# Side-chain swaps in a nanobody against a YdeI/OmpD-associated protein

The target, a bacterial YdeI/OmpD-associated family protein, had the sequence: MASTNRRDKNGRLKRKPVEMTPDIKQALESAGLRADFDHRPPHQRNEYVAWVTRADHPDIRAKRLNQMLDELGKGGLYMRADDPASRK

The starting binder, a nanobody (VHH) of 120 residues, had the sequence: QLQLVESGGGLVQAGGSMRLSCAASGTISGLIVGWHRQAPGKQRELVARIISDRTNYDDSVKGRFTISRDNTKNTVYLQMNSLKVEDTAVYYCAALQIVGGRGVVIYEYWGQGTQVTVSS

Backbone model:
């Protein structure tokens, strides 16, 4: 078992790295939105990846990928909510 | 397989205008369609993208370029105004299709490109 230091000096859980699956990576790169994704805050990046990967059917996963790309492309949106920090 | 054919490129003076067309052999509604460009010795870059009814532009072209789509003609346009020498490039139309089915598959379709040359 590999050991990782998942806690900072105050005992708080460090934020997990964003783990891209191949389809998320391909979708972002093919759409030209990798930089847009990388500029989102870590919690948004993690939730997009988790949300896409939690899909329990390929059709749902494809819809979630398309929604993520639409929101990154438009800017100012995150999970159907306003996101002023990413407005273009 | 979807075929994309660009047209409308050519030589234009700086400050001028030009409209590019991307004719598709099939339905483009529901696809992510974009214009990319590649200048000599440079990497290809996304210029403009249309997803459904939403448009999105690289900062270098905002306010000068407009992407639009006519679903009845299966055609995407790029209206280019206030052209600069640095806009000189081969312009490519591309479409992205993400489907589920037996697993997620991502299809990329590319045109052959059309040359745009902006002279000073």

The site spanned two largely helical stretches of the target, Asp23 to Leu33 and Pro58 to Lys74, and nearby loop residues including Lys88. It combined nonpolar target side chains, such as Ala27, Ala31, Ala62, Leu65 and Leu69, with polar ones, such as Ser30, Asn66 and Asp70.

Nothing was measured in the laboratory: every structure and outcome described here was computed by structure prediction. Each step changed the parent, meaning the best design so far, and was compared with it. Numbering runs sequentially along each chain and follows no antibody scheme. Residues belong to the nanobody unless marked as the target's.

## The CDR3 surface and its CDR2 flank

Step 1 combined Arg54Leu in CDR2 with Leu96Tyr in CDR3. Arg54 had formed a salt bridge with target Asp70 and touched target Lys74, while Leu96 had rested on target Ser30 and Ala31. The variant ranked far lower than the parent. It could not be placed reliably on the target, and either the lost charge or the bulky ring might have been responsible.

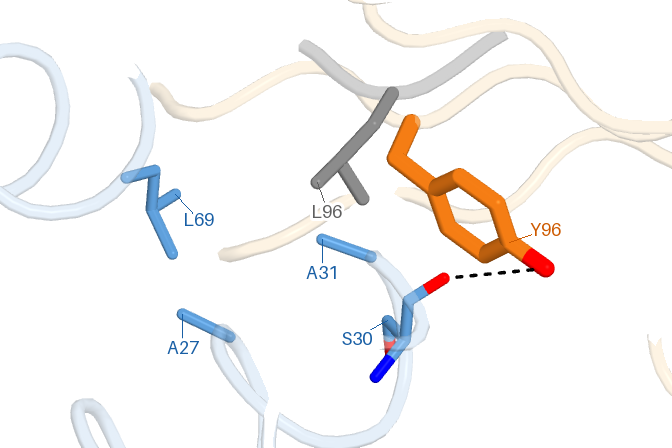
Leu96Tyr, with the old side chain in gray, the new one in orange, and target Ala27, Ser30, Ala31 and Leu69 in blue. Each close-up shows one of several predicted models, with close polar atoms joined by dashes; the text follows the consensus of the predictions, so the two can differ.

Step 2, Gly100Ala, added a methyl group where CDR3 had only grazed target Pro58, Asp59 and Ala62. The result was a much poorer predicted binder, with no dependable pose. Glycine can adopt backbone angles that strain other residues, so the loop may have needed it for shape.

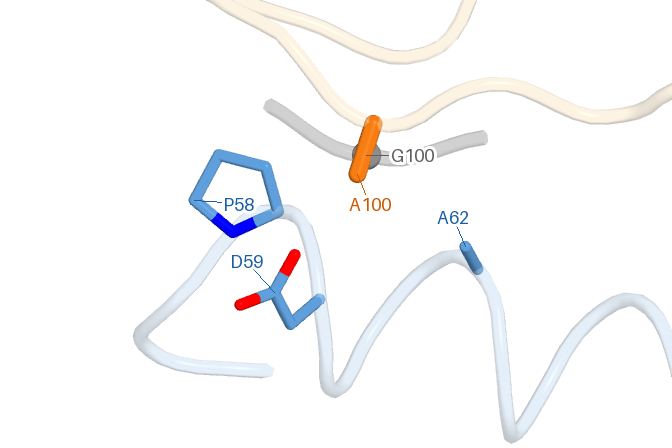
Gly100Ala beside target Pro58, Asp59 and Ala62.

Step 3 paired Gly101Asn with Val104Pro in CDR3. The Gly101 backbone had hydrogen-bonded to target Asp59, and Val104 had lain against target Pro58 and Arg61. This design ranked far worse, and its placement was uncertain. Replacing glycine and introducing proline both restrict a backbone, so either swap could have distorted the loop.

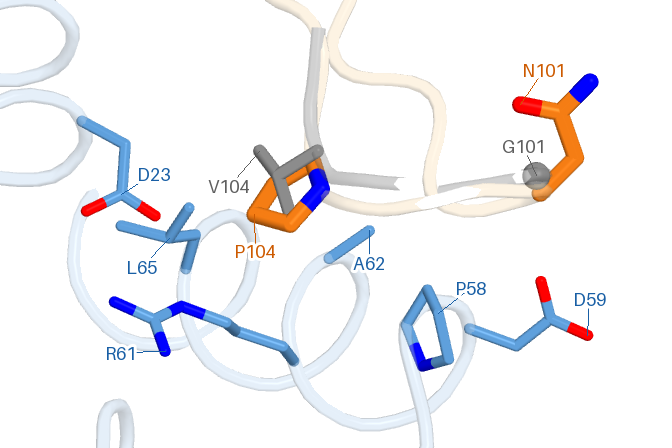
Gly101Asn and Val104Pro near target Pro58, Asp59, Arg61 and Ala62.

In step 4 the swap was Arg49Tyr, in CDR2. Arg49 had hydrogen-bonded to the backbone of target Ala31 and touched target Leu33, though it lay near the like charge of target Lys88. The variant was expected to be a much weaker binder. No clear binding mode emerged, perhaps because a rigid, neutral ring could not supply arginine's flexible reach and charged tip.

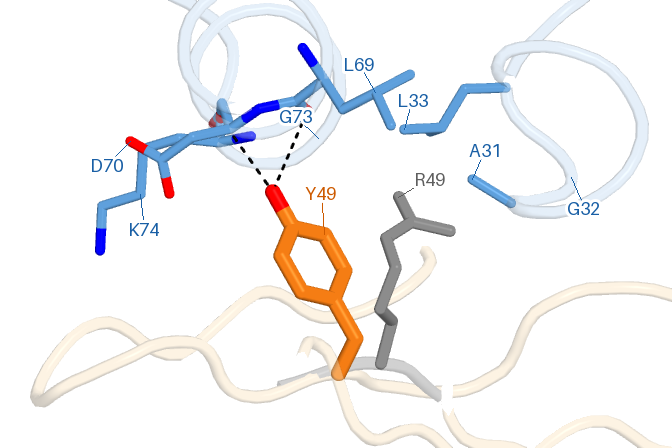
Arg49Tyr among target Ala31, Leu33, Leu69 and Asp70.

Step 5 made two CDR3 swaps, Leu96Phe and Val104Asn. The leucine had covered target Ser30 and Ala31, and the valine target Pro58 and Arg61. The pair ranked far lower and gave no trustworthy pose. A ring might have fitted badly at 96, or a polar amide might have spoiled the packing at 104; the effects could not be separated.

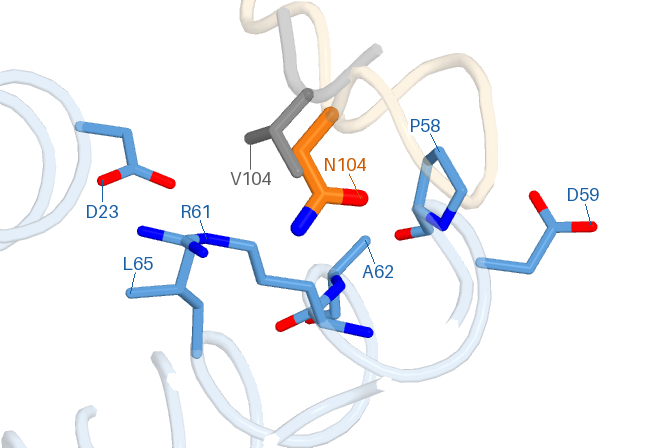
Val104Asn, laid onto the parent's pose, near target Pro58, Arg61 and Leu65.

Step 6, Leu96Arg, changed only the residue lying over target Ser30 and Ala31. A far poorer predicted binder resulted, and its position on the target was unresolved. These small, uncharged target residues probably offered little to compensate for partly burying a long, charged side chain.

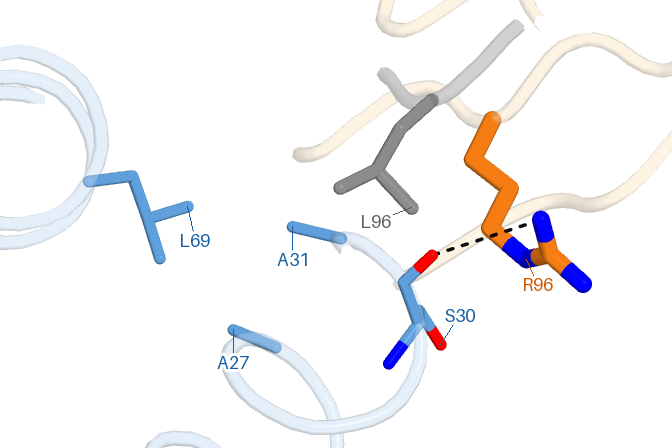
Leu96Arg facing target Ala27, Ser30, Ala31 and Leu69.

Step 7 introduced Ile98Thr in CDR3, where isoleucine had nestled against target Ala62, Leu65 and Asn66. The design ranked much worse and lacked a reliable pose. Threonine keeps isoleucine's branching but is shorter and carries a hydroxyl, so it likely covered this largely nonpolar patch poorly. The starting design remained the parent.

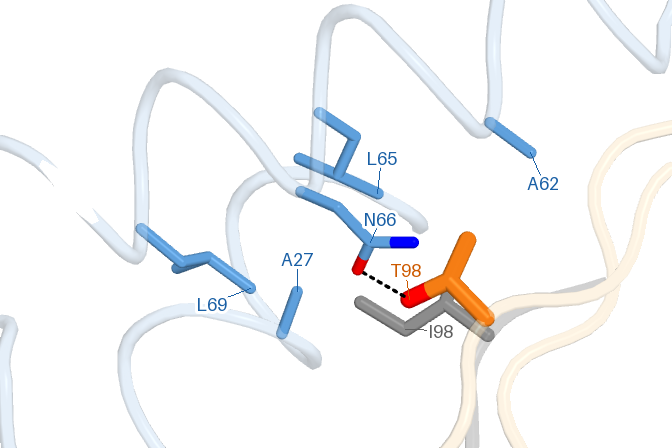
Ile98Thr next to target Ala62, Leu65, Asn66 and Leu69.

## CDR2 and the helix around target Asp70

Step 8 joined Ser52Arg in CDR2 to Tyr107Thr in CDR3. Neither original residue had kept a consistent contact with the target. The variant ranked higher and became the parent. Arg52 formed a salt bridge with target Asp70, the Ile98 backbone gained a hydrogen bond to target Asn66, and Thr107 made no lasting contact. The new charge pair was a plausible explanation, although neither swap was tried alone.

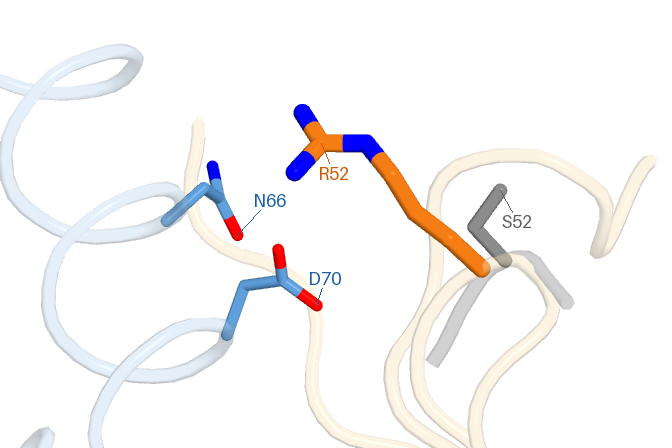
Ser52Arg with target Asn66 and Asp70.

Step 9 comprised Arg54Asn and Asn56Gly, both in CDR2. Arg54 had paired with target Asp70 while lying against the similarly charged target Lys74, and Asn56 had touched target Gly73 and hydrogen-bonded to its backbone. This design was expected to be a much stronger binder, and both swaps were carried forward.

Asn54 settled against target Gly73 and Lys74, whereas Gly56 had no regular partner. In CDR1, Ile32 picked up target Ala31, but Gly101 lost its bond to target Asp59 and Val104 its contact with target Pro58. Relief of charge repulsion may have helped, as may a more flexible CDR2, though the contacts did not fully explain so large a gain. Arginine at 54 was evidently dispensable in this parent.

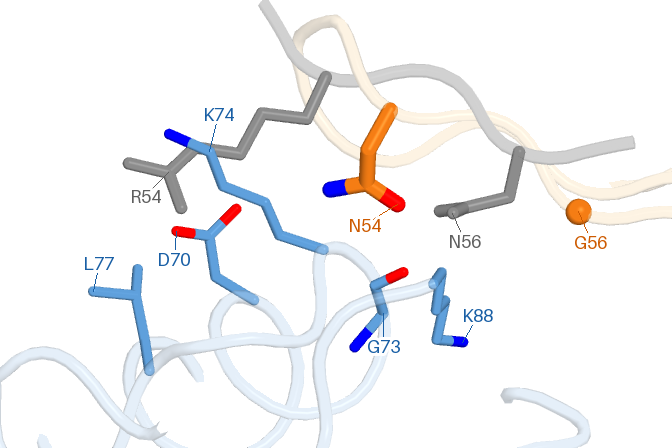
Arg54Asn and Asn56Gly near target Asp70, Gly73, Lys74 and Lys88.

Step 10, Ile51Arg, replaced a nonpolar CDR2 side chain that had leaned on target Asp70. The variant ranked better and took over as parent. Arg51 lay along target Asn66 and made a salt bridge with target Asp70, suggesting that this acid was better served by an opposite charge than by a hydrocarbon.

The neighbors also rearranged. Arg49 gave up target Leu33 and a bond to the backbone of target Gly32, and formed its own salt bridge with target Asp70. Framework Leu46 met target Gly32 and Leu33, while Ile32 left target Ala31.

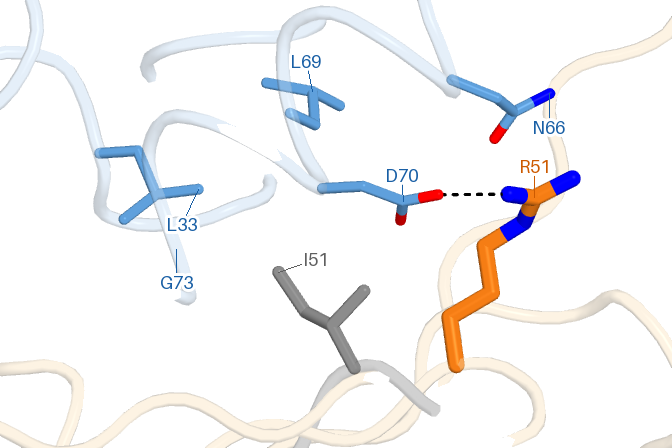
Ile51Arg beside target Asn66, Leu69 and Asp70.

## The center and rim of the interface

Step 11 combined Arg49Ile with Ile98Met. Arg49 had paired with target Asp70 and touched target Gly73; Ile98 had contacted target Ala62, Leu65 and Asn66, bonding to the last through its own backbone. The outcome was a much poorer predicted binder with no convincing pose. Either the missing charge or methionine's longer, unbranched shape could have accounted for it.

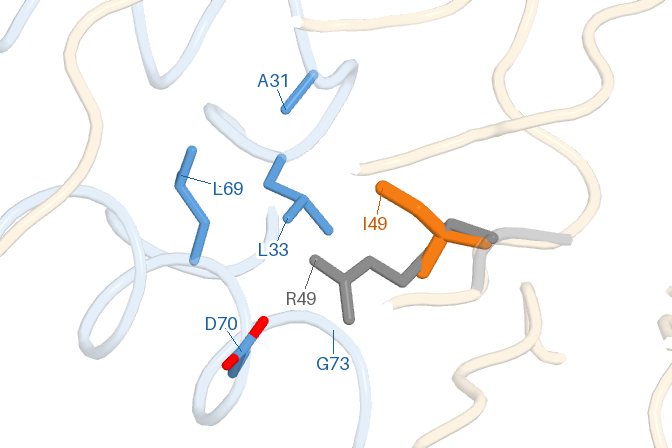
Arg49Ile, superimposed on the parent's pose, with target Leu33, Asp70 and Gly73.

Step 12 made Tyr57Trp in CDR2 and Arg102Leu in CDR3. Tyr57 had merely brushed target Gly73 and Lys88, as Arg102 had target Pro58. The ranking was essentially unchanged, and the parent was kept. Both replacements made the same glancing contacts, so these side chains probably contributed little to the interface.

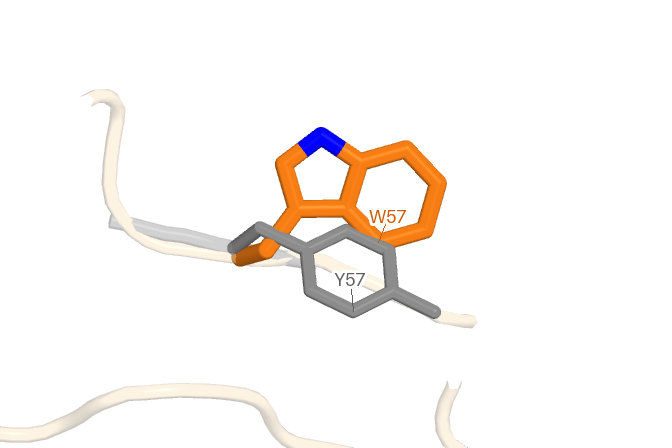
Tyr57Trp, with no target residue near enough to be drawn.

Step 13 was Glu108Leu, at a CDR3 position that had both touched and hydrogen-bonded to target Ser30. The variant ranked about level with the parent and was not adopted. Leu108 kept the contact without the bond. That bond may have been worth little, as is common where water can satisfy both partners.

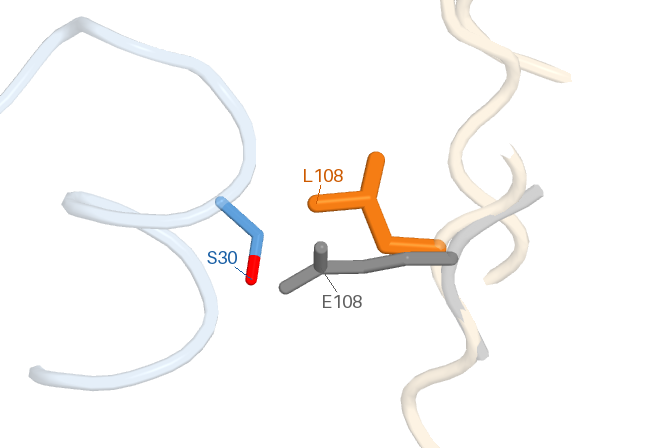
Glu108Leu next to target Ser30.

In step 14, Leu96His replaced the leucine resting on target Ser30 and Ala31. The design ranked far lower. His96 stayed against target Ser30 and hydrogen-bonded to its backbone, but no longer covered target Ala31. Ile32 also lost target Leu69, and Glu108 lost its bond to target Ser30. A new polar contact apparently could not make up for leucine's nonpolar fit.

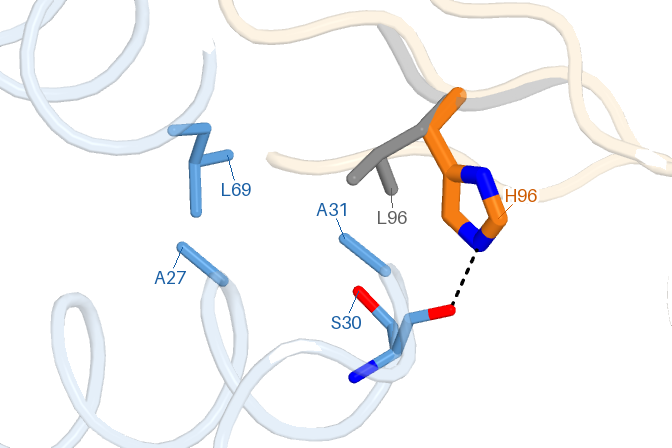
Leu96His near target Ala27, Ser30, Ala31 and Leu69.

Step 15, Arg49Lys, kept the positive charge of a residue that had bridged to target Asp70 and touched target Gly73. The variant was expected to be a weaker binder. Lys49 lacked the salt bridge and lay on target Leu33, near the like charge of target Lys88. Leu46 lost target Leu33, although Arg51 gained a hydrogen bond to target Asn66. Charge alone seemed insufficient; arginine's longer reach and broad guanidinium group probably mattered too.

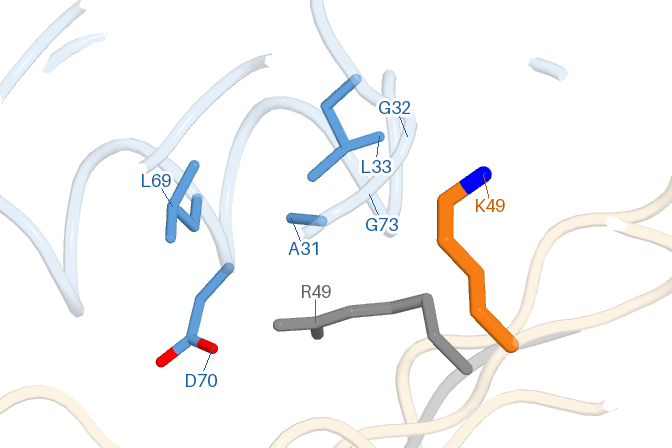
Arg49Lys among target Leu33, Leu69, Asp70 and Gly73.

## Loop contacts along both helical stretches

Step 16 brought together Gly101Phe and Ile106Arg in CDR3. In this parent the Gly101 backbone was again bonded to target Asp59, and Ile106 lay across target Asp23, Gln26 and Ala27. The variant ranked much worse, and the nanobody shifted on the target.

Phe101 touched target Pro58, and Arg106 hydrogen-bonded to target Ser30. Ile32 moved from target Leu69 to target Ser30 and Ala31, Arg49 bonded to the backbone of target Ala31, and Leu46 left target Gly32 and Leu33. Either added bulk at 101 or lost nonpolar packing at 106 could have driven the movement.

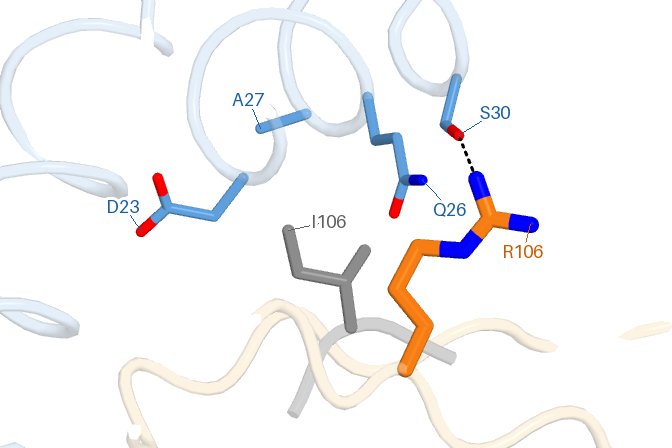
Ile106Arg with target Asp23, Gln26, Ala27 and Ser30.

Step 17 paired Leu96Tyr with Gly100Val. Leu96 had sat on target Ser30 and Ala31, and Gly100 had skimmed target Pro58, Asp59 and Ala62. This was a far poorer predicted binder. Tyr96 retained only target Ser30, while Val100 pressed on target Pro58 and Asp59. Arg51 gained a hydrogen bond to target Asn66, and Arg52 regained a salt bridge to target Asp70 that the parent lacked. However, Arg49 and Asn54 lost their contacts with that acid, and Leu46 lost target Leu33. Both swapped positions had proved sensitive alone, so either change may have unsettled the interface.

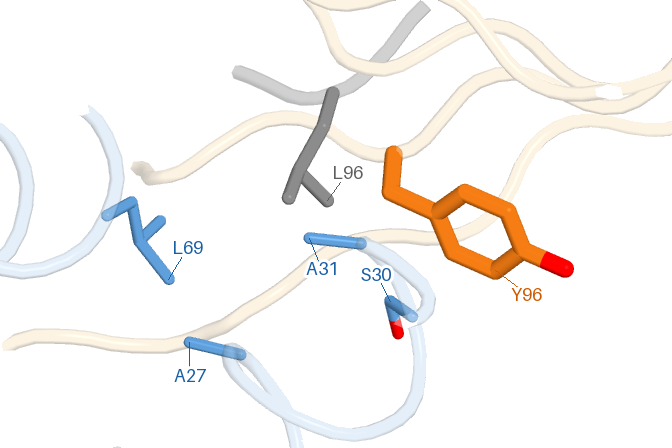
Leu96Tyr beside target Ala27, Ser30, Ala31 and Leu69.

Step 18 replaced two CDR3 glycines through Gly100Leu and Gly103Ser. Both had lightly touched target Pro58, and Gly100 also target Asp59 and Ala62. The design ranked far lower and could not be positioned with confidence. This fitted a need for glycine at 100, though a contribution from Ser103 could not be excluded.

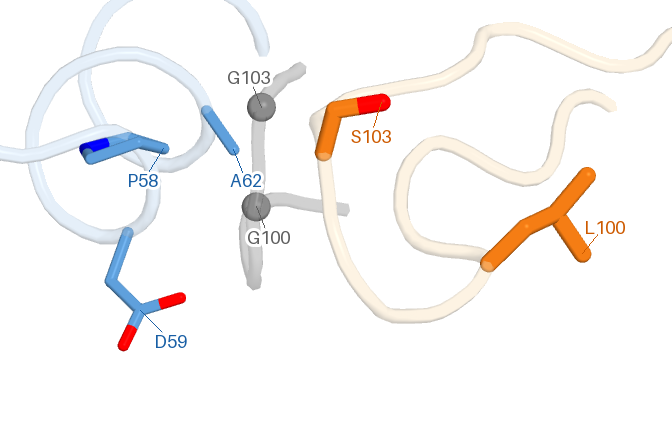
Gly100Leu and Gly103Ser, laid onto the parent's pose, near target Pro58, Asp59 and Ala62.

Step 19, Arg51Leu, changed the CDR2 residue that had lain along target Asn66 and paired with target Asp70. The variant was expected to be a much weaker binder. Leu51 simply rested on target Asp70, as the original isoleucine had, and Asn54 gained a hydrogen bond to that acid. The neutral bond apparently did not replace the lost salt bridge.

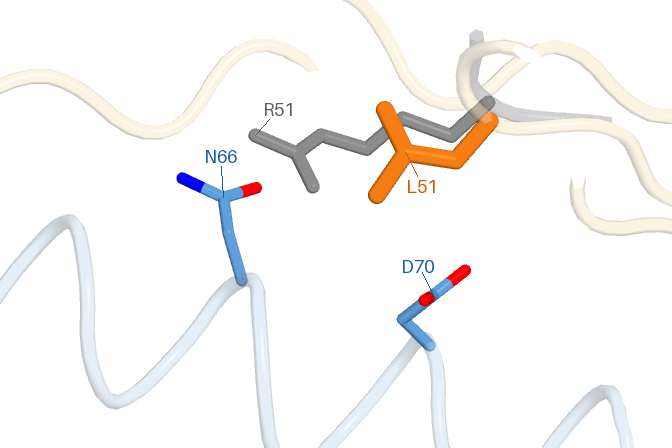
Arg51Leu facing target Asn66 and Asp70.

## The whole interface

The best design was the product of step 10, carrying Ile51Arg, Ser52Arg, Arg54Asn, Asn56Gly and Tyr107Thr. It ranked far higher than the starting nanobody, and its interface was predicted with confidence.

Its sequence was: QLQLVESGGGLVQAGGSMRLSCAASGTISGLIVGWHRQAPGKQRELVARIRRDNTGYDDSVKGRFTISRDNTKNTVYLQMNSLKVEDTAVYYCAALQIVGGRGVVITEYWGQGTQVTVSS

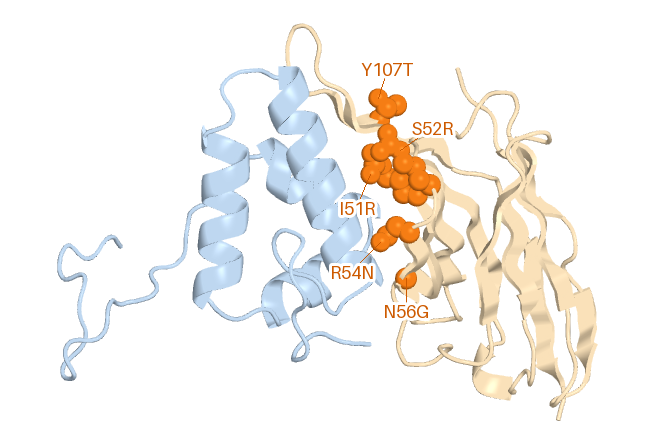
The final complex, with the target in pale blue, the nanobody in pale orange, and side chains that differ from the start as orange spheres.

In CDR2, the predictions favored arginines at 49 and 51, both paired with target Asp70. Even lysine fell short at 49, as did aliphatic residues at 51. Asn54 with Gly56, and Arg52 with Thr107, were favored as pairs, although Arg52's salt bridge did not persist in the final design. Around this region, Ile32 covered target Leu69, Leu46 met target Gly32 and Leu33, and framework Lys62 bonded to the backbone of target Lys88.

In CDR3, the predictions favored the original branched, nonpolar side chains: Leu96 over target Ser30 and Ala31, and Ile98 against target Ala62, Leu65 and Asn66. They also favored glycine at 100. The case for keeping Gly101, Val104 and Ile106 rested only on paired swaps, while positions 57, 102 and 108 tolerated the replacements tried. The changes to avoid, by these predictions, were rings or positive charge at 96, a small polar residue at 98, added bulk at 100, and removal of either arginine paired with target Asp70.